The target is UPF0352 protein VF_1649 from Aliivibrio fischeri.

Target sequence: MAITSKYSNKQIEQMLTEMVDVLDKHRAPADLSLMLVGNIATNVLNQEVPAEQRQIIAEKFAQALLSSLDKPKTH

Starting antibody Fv, numbered sequentially along each chain: VH: QVQLQESGPGLVKPSQTLSLTCSFSGFYEGNPFNLWGWIRQPSGKGLEWLAHIFLKGATIYNPSLKSRLTISKDTSKNQVSLKITSVTAADTAVYFCARIEHLLAYIDSWGQGTLVTVSS VL: DIQMTQSTSSLSASVGDRVTITCRASQSINSILNWYQQKPGKAVKLLIYWASNLQSGVPSRFSGSGSGTDYTLTISSLQQEDFATYFCQQDANNPLTFGQGTKLEIK

Folding the sequences together gives this model.
Amino acid sequence: MAITSKYSNKQIEQMLTEMVDVLDKHRAPADLSLMLVGNIATNVLNQEVPAEQRQIIAEKFAQALLSSLDKPKTH
Amino acid sequence: QVQLQESGPGLVKPSQTLSLTCSFSGFYEGNPFNLWGWIRQPSGKGLEWLAHIFLKGATIYNPSLKSRLTISKDTSKNQVSLKITSVTAADTAVYFCARIEHLLAYIDSWGQGTLVTVSS
Amino acid sequence: DIQMTQSTSSLSASVGDRVTITCRASQSINSILNWYQQKPGKAVKLLIYWASNLQSGVPSRFSGSGSGTDYTLTISSLQQEDFATYFCQQDANNPLTFGQGTKLEIK
Repeated sequence: MAITSKYSNKQIEQMLTEMVDVLDKHRAPADLSLMLVGNIATNVLNQEVPAEQRQIIAEKFAQALLSSLDKPKTH
Repeated sequence: QVQLQESGPGLVKPSQTLSLTCSFSGFYEGNPFNLWGWIRQPSGKGLEWLAHIFLKGATIYNPSLKSRLTISKDTSKNQVSLKITSVTAADTAVYFCARIEHLLAYIDSWGQGTLVTVSS
Repeated sequence: DIQMTQSTSSLSASVGDRVTITCRASQSINSILNWYQQKPGKAVKLLIYWASNLQSGVPSRFSGSGSGTDYTLTISSLQQEDFATYFCQQDANNPLTFGQGTKLEIK
């Protein structure tokens, strides 16, 4: 039995675009944008992740964010 | 629909470098939280995690094997590759490519596996 | 490194039986514990994540429980297609580690 993706690329792209459009509509600068997305992430973690797993899952979220930043070039 | 397919040499001589490639499709290429990795299973033995790589190229290696492993990614070809240097009979195993849901801490997709035999 | 131990390497059972497979971690893993099913010639399949959450598309006869260091996979009424090898895996700490597996065989 083939393993399938949980969410389609089109669904993900559409939802991401709608979320970014809210920030663009209000011309949110970087500090406001980061405050808003940080609060949303915190609320999702507190509401949707059980307390027992929450710290570890939050750490994985942070690691993924840090690992996804554009890197300075190295030799 | 996510699909993962390993490609490997089948047979490698001792002391040489084992090279594996994983081709993947049906995933969101813009998702920075996906990890791609390699896991192996020697015959009749347990599974051993080898390495992960993030979309932007950050890598995580199993410390016990780190000096011999190199994982790399070619995003233009939707491929992840693994090299293992200085192979011995202990490196004979079925090698699996995997996609890891990093934010949920599980492996959501595995390839079918490819056998690599290290023999003289 | 966190060692994952499945004390039973193989089990014999009949269709319709209730089967329990156990897994123990060498230290607490905060229920970041997953169960996988492996059949020859097929891709490995995720069954349970976070100790007790059933993955989409997995039959409800599968369930998981446990916390801390001790975890259990249960199949409430064994079906012919359930004969496979089952292994646990933790992703609380690097490196990711797996149990040795429990092979479920037809009696």

The structures and binding effects described here are computed predictions, and none is an experimental measurement.

## Design 1: VH 32 and 60

With VH P32I and VH I60L, predicted binding improves slightly over the start. In CDR-H1, the proline rests against target S68 and makes a backbone hydrogen bond to it. Isoleucine gives up that bond but covers target A64 as well, a small nonpolar surface that plausibly suits it. VH 60 only grazes target Q63 either way. The edits are not tested separately, and both enter the reference, the best design so far.

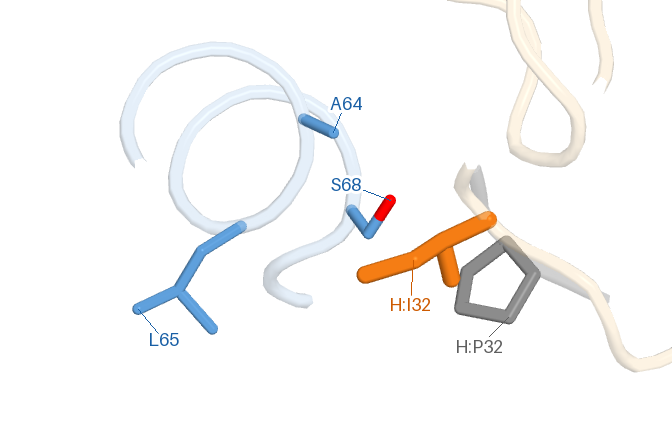
VH P32I beside target A64, L65 and S68, with the old side chain gray, the new one orange and the target residues blue. The close-ups each come from a single predicted structure, whose polar contacts are dashed; a bond that most other predictions lack is treated as absent in the text.

## Design 2: VL 30 and 95

Following VL N30Y and VL P95V, modelled binding is essentially unaltered. In CDR-L1, the asparagine touches target E52 and I56 and hydrogen-bonds to the E52 backbone. Tyrosine keeps I56 and bonds through its own backbone to target Q53, apparently an even trade. VL 95 makes no lasting contact as either residue. The reference stands.

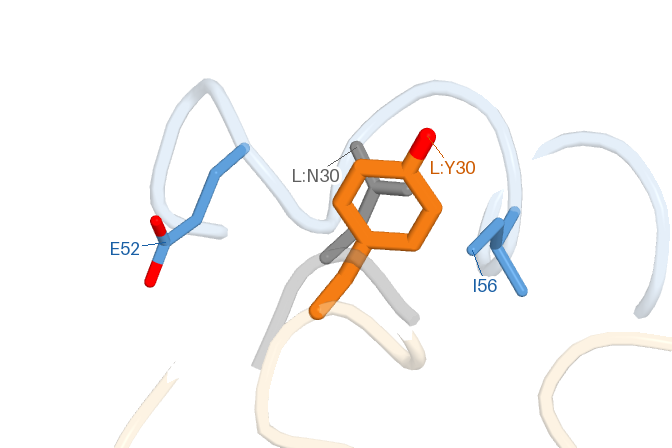
VL N30Y beside target E52 and I56.

## Design 3: VH 54 and VL 30

VH F54W with VL N30G amounts to a neutral change in the prediction, and neither is kept. The CDR-H2 phenylalanine lies across target Q63, A64 and S67, whereas tryptophan, despite its size, loses A64. Glycine gives up the contacts with target E52 and I56 but makes a backbone hydrogen bond to Q53.

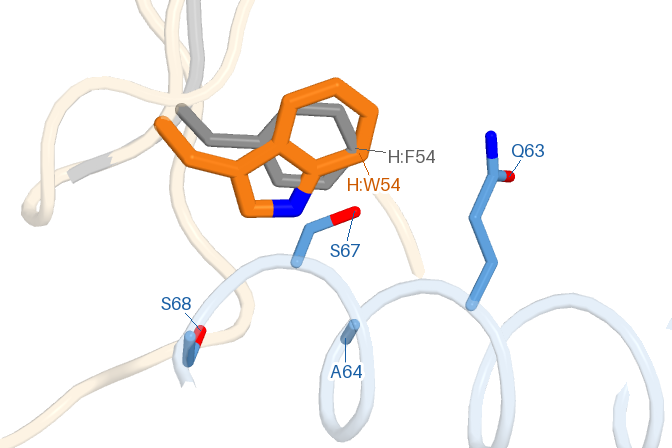
VH F54W beside target Q63, A64, S67 and S68.

## Design 4: VH 58 and VL 32

The edits are VH A58T and VL I32K, and the predicted hold is far looser. No reliable pose emerges, so only the old contacts can guide us. VL I32 sits against target Q53, I56 and I57, where lysine would bring a charge onto a largely hydrophobic patch. Threonine might also crowd target S67, which VH A58 touches. Either could be responsible, and both are dropped.

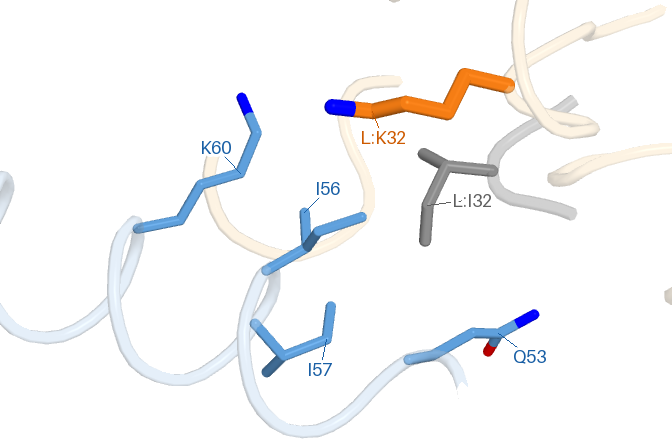
VL I32K with target Q53, I56, I57 and K60.

## Design 5: VH 32 and VL 30

For VH I32V with VL N30H, the computed call is no real difference. The shorter valine keeps target S68 but loses A64. Histidine still touches target E52 and I56 without the asparagine's hydrogen bond, which again looks dispensable. The reference stays.

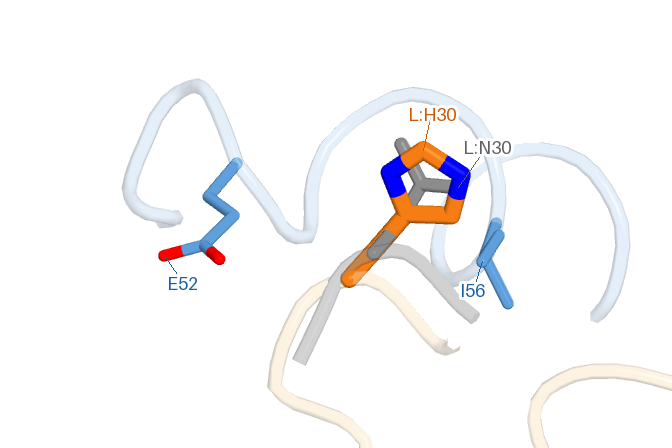
VL N30H beside target E52 and I56.

## Design 6: VL 30, 92 and 95

In the variant with VL N30Y, A92V and P95V, the predicted hold is stronger. In CDR-L3, the alanine scarcely reaches target I56, while valine settles against it. VL Y30 touches target E52 and I56 and makes a backbone bond to Q53. VL V95 has no steady contact, but neighbouring VL N94 gains a hydrogen bond to target K60.

Design 2 differs only in lacking VL A92V, so that edit makes the difference in this background, probably by covering more of target I56. All three edits join the reference.

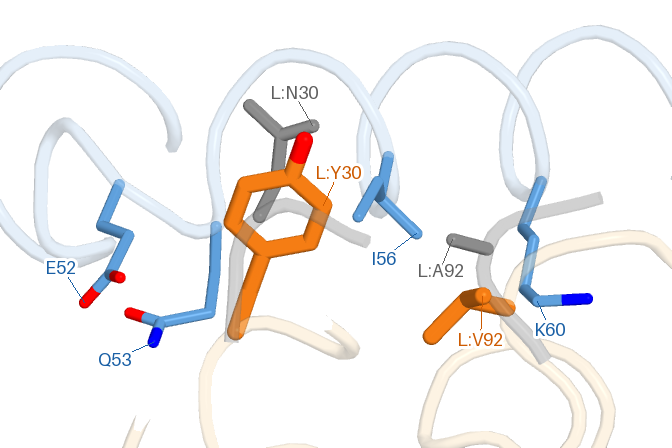
VL N30Y and VL A92V with target E52, Q53, I56 and K60.

## Design 7: VH 32 and 106

With VH I32P and VH Y106F, predicted binding deteriorates relative to the reference. The restored proline only skims target A64 and S68. In CDR-H3, the tyrosine touches target S5 and hydrogen-bonds to its backbone, and phenylalanine, lacking the hydroxyl, keeps neither interaction. Either loss could matter, and the pair is discarded.

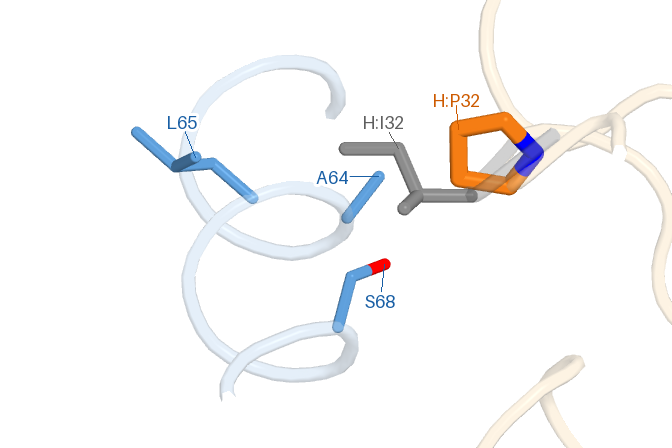
VH I32P beside target A64, L65 and S68.

## Design 8: VH 32, 60 and 106

Following VH I32P, L60N and Y106N, modelled binding is greatly reduced. Proline again pulls back from target A64 and S68, and neither asparagine holds a steady contact. The pose shifts, and CDR-H3 loses contacts with target I3, I57 and K60, so the disturbance spreads beyond the edited sites. Nothing is carried forward.

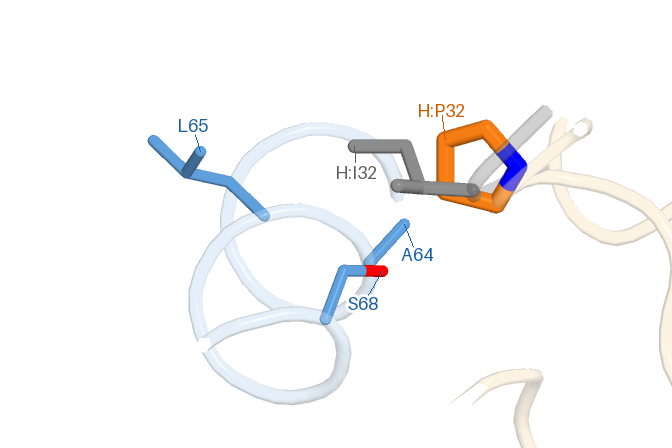
VH I32P with target A64, L65 and S68.

## Design 9: VH 60 and 106

VH L60N with VH Y106N is predicted to be roughly neutral, leaving the reference in place. The faint touch on target Q63 and the hydrogen bond to target S5 disappear at little apparent cost. This is design 8 without the proline, which ties that large drop to VH I32P in this background.

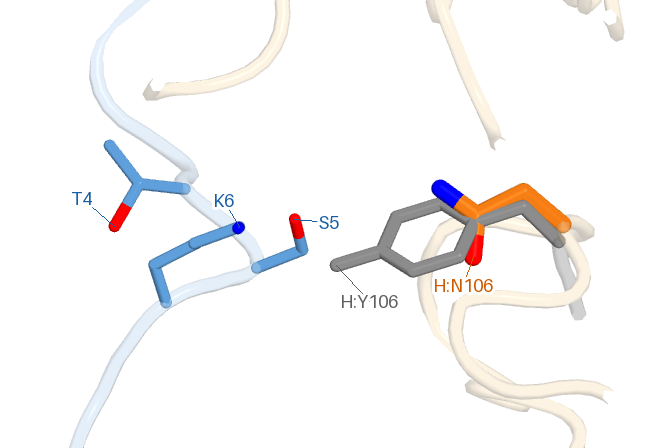
VH Y106N beside target T4, S5 and K6.

## Design 10: VH 103, VL 55 and 91

The edits are VH L103D, VL Q55N and VL D91W, and the computed hold is far looser. VH L103 lies against target I57 and F61, whereas aspartate loses I57 and leaves a charge beside the aromatic ring. Tryptophan at VL 91 keeps the backbone bond to target K60 and leans on it, but cannot replace the salt bridge. VL 55 merely brushes target K6 throughout. Burying one charge while unpairing another is a likely explanation, and all three edits are dropped.

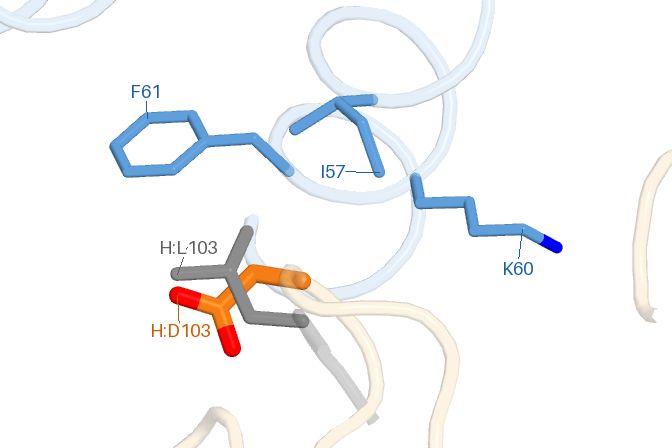
VH L103D beside target I57, K60 and F61.

## Design 11: VH 102 and 103

For VH H102E with VH L103W, the predicted call is far worse. The histidine hydrogen-bonds to target Q63 and the K60 backbone, while glutamate only rests against A64. Tryptophan reaches target L45 and K60 in addition to I57 and F61, but the pose shifts and CDR-H1 and CDR-H2 lose contacts along the helix. Lost hydrogen bonds, excess bulk or both may unseat the binder. The reference stands.

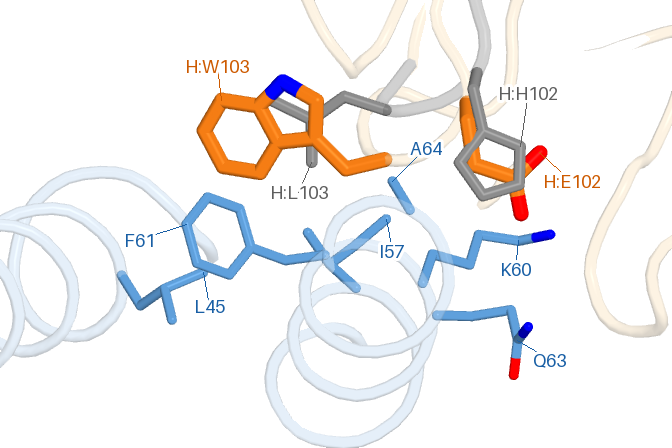
VH H102E and VH L103W among target L45, I57, K60, F61, Q63 and A64.

## Design 12: VH 28 and 56

In the VH Y28R and VH K56Y variant, the modelled hold is weaker. VH Y28 spans target N9, I12, E13 and L16, and arginine keeps only N9 and I12, without the backbone bond to N9. Tyrosine at VH 56 still touches target S68 but forfeits the lysine's salt bridge to D70. Both losses plausibly contribute, and neither edit is kept.

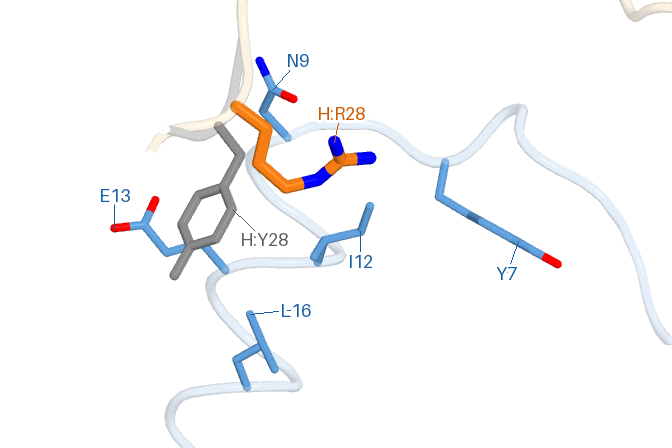
VH Y28R with target Y7, N9, I12, E13 and L16.

## Design 13: VH 26 and 54, VL 49

With VH G26Q, VH F54Y and VL Y49R, predicted binding deteriorates, so the reference is retained. VH 26 stays at the fringe of target N9. Tyrosine at VH 54 loses target Q63, and the framework arginine at VL 49 keeps target I3 but loses T4. The hydrogen bond from VH H102 to target Q63 and the salt bridge from VH K56 to target D70 also go, perhaps because the added hydroxyl disturbs that area.

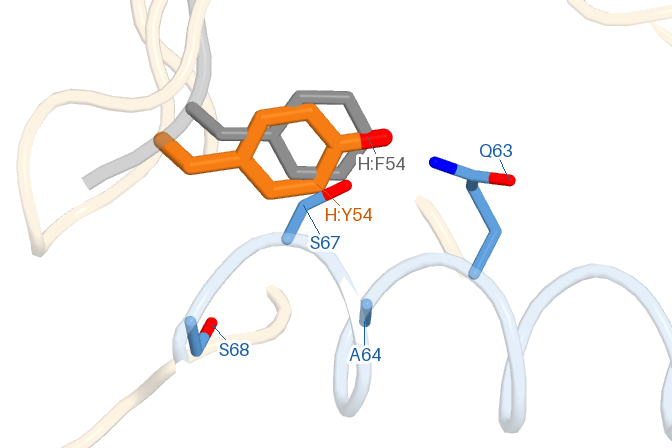
VH F54Y beside target Q63, A64, S67 and S68.

## Design 14: VH 106 and VL 92

Following VH Y106N and VL V92Y, computed binding is reduced. Asparagine releases target S5. Tyrosine touches target I56 as valine does, but the pose shifts and CDR-H3 loses contacts with target I3, I57 and K60. Since design 9 tolerates VH Y106N, the bulky ring at VL 92 is the likelier cause. The pair is set aside.

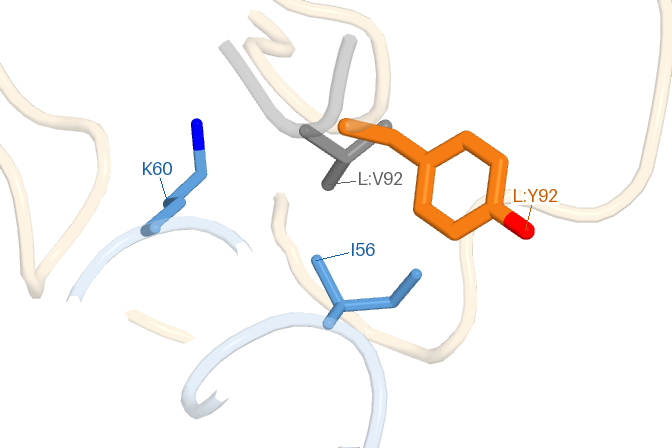
VL V92Y beside target I56 and K60.

## Design 15: VH 32 and 106, VL 95

VH I32P, VH Y106F and VL V95T add up to a predicted setback and are not kept. Phenylalanine stays against target S5 this time, without the hydrogen bond, and VL 95 still has no stable contact. Proline once more only skims target A64 and S68, and its part in designs 7 and 8 makes it the main suspect.

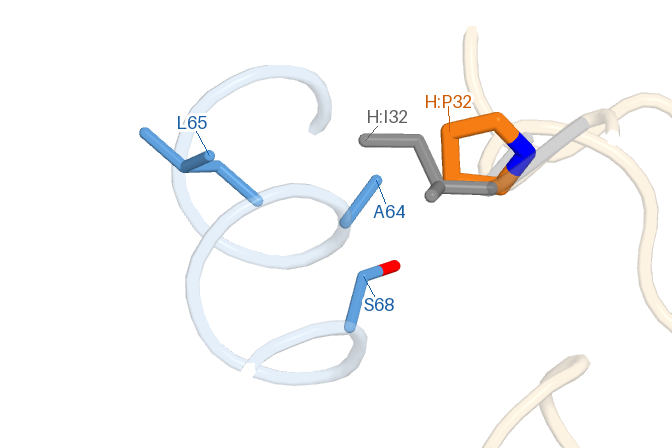
VH I32P near target A64, L65 and S68.

## Design 16: VH 54 and VL 91

The edits are VH F54W and VL D91E, and the expected hold is looser. Tryptophan retains target Q63, A64 and S67. Glutamate preserves the charge and the backbone bond to target K60, yet loses the salt bridge, and VL N94 also lets go of that lysine. With VH F54W tolerated in design 3, the likely problem is that the longer acid misplaces its carboxylate. The reference stays.

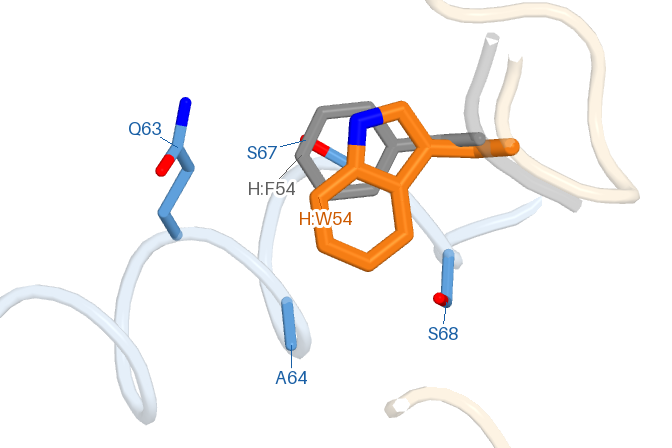
VH F54W with target Q63, A64, S67 and S68.

## Design 17: VH 31 and VL 30

For VH N31I with VL Y30I, the modelled call is about the same, and neither is adopted. VH 31 remains peripheral, now brushing target L16 as well as I12. Isoleucine at VL 30 keeps target E52, I56 and the backbone bond to Q53, and also rests against Q53, suggesting that no aromatic ring is needed here.

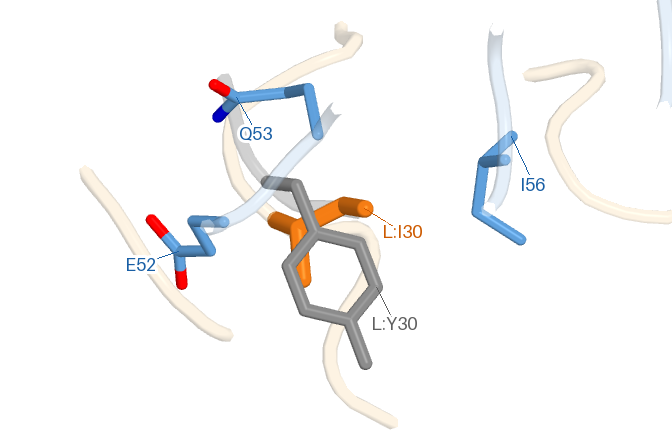
VL Y30I beside target E52, Q53 and I56.

## Design 18: VH 34 and 106

In the VH N34L and VH Y106N variant, the predicted hold is stronger, and both edits enter the reference. VH 34 has no lasting target contact before or after, and VH 106 gives up target S5. Elsewhere, VH L103 trades target I57 for K60. These contacts do not explain the gain. Because earlier designs with VH Y106N do not improve, the leucine may help indirectly by shaping the loops, but it is never tested alone.

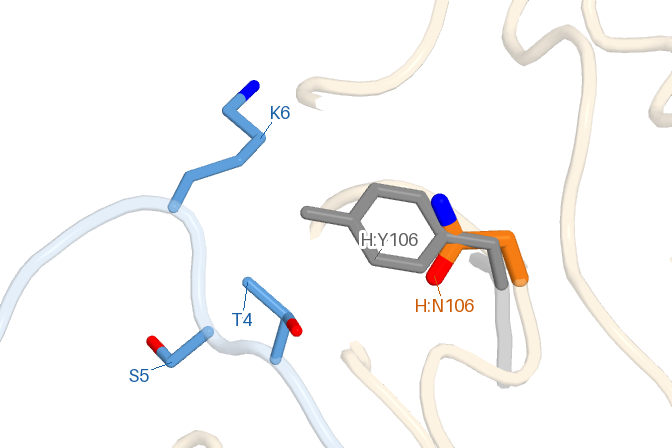
VH Y106N with target T4, S5 and K6.

## The resulting Fv

Design 18 is the best overall, with predicted binding far better than the start and a confidently modelled interface. It carries VH P32I, N34L, I60L and Y106N, together with VL N30Y, A92V and P95V.

Final sequence: VH: QVQLQESGPGLVKPSQTLSLTCSFSGFYEGNIFLLWGWIRQPSGKGLEWLAHIFLKGATLYNPSLKSRLTISKDTSKNQVSLKITSVTAADTAVYFCARIEHLLANIDSWGQGTLVTVSS VL: DIQMTQSTSSLSASVGDRVTITCRASQSIYSILNWYQQKPGKAVKLLIYWASNLQSGVPSRFSGSGSGTDYTLTISSLQQEDFATYFCQQDVNNVLTFGQGTKLEIK

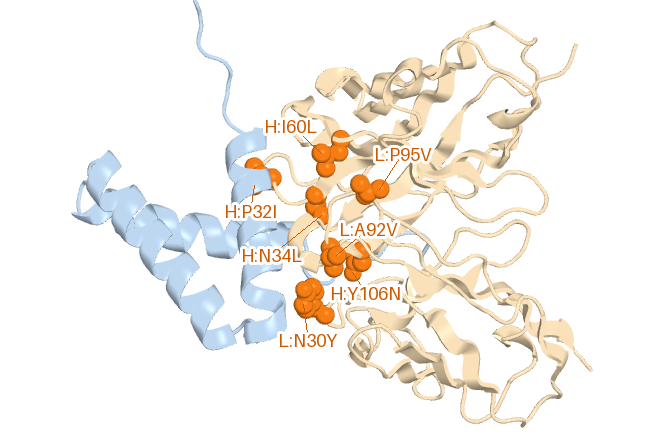
The whole final complex, with the target pale blue, the binder pale orange and the side chains that differ from the start as orange spheres.

## What this target wants

The predictions favor closely fitting hydrophobic side chains along the target helix from E52 to S68. Target I56 suits valine at VL 92 and isoleucine at VL 32, and target F61 suits leucine at VH 103. Farther along, target A64, S67 and S68 are covered by a branched aliphatic residue at VH 32 and phenylalanine at VH 54. On another helix, the ring of VH Y28 spans target N9 to L16.

The favored polar contacts appear to depend on geometry as well as charge: aspartate at VL 91 for target K60, histidine at VH 102 for target Q63 and the K60 backbone, and lysine at VH 56 for target D70. VL 30 accepts varied side chains, and the bond from VH 106 to target S5 looks expendable. Leucine at VH 34 with asparagine at VH 106 is favored without steady target contact.

The predictions argue against returning proline to VH 32. With less certainty, since the edits come in combinations, they also disfavor charges at VL 32 and VH 103, large rings at VL 92 and VH 103, and replacing the polar anchors, even by a change as small as aspartate to glutamate.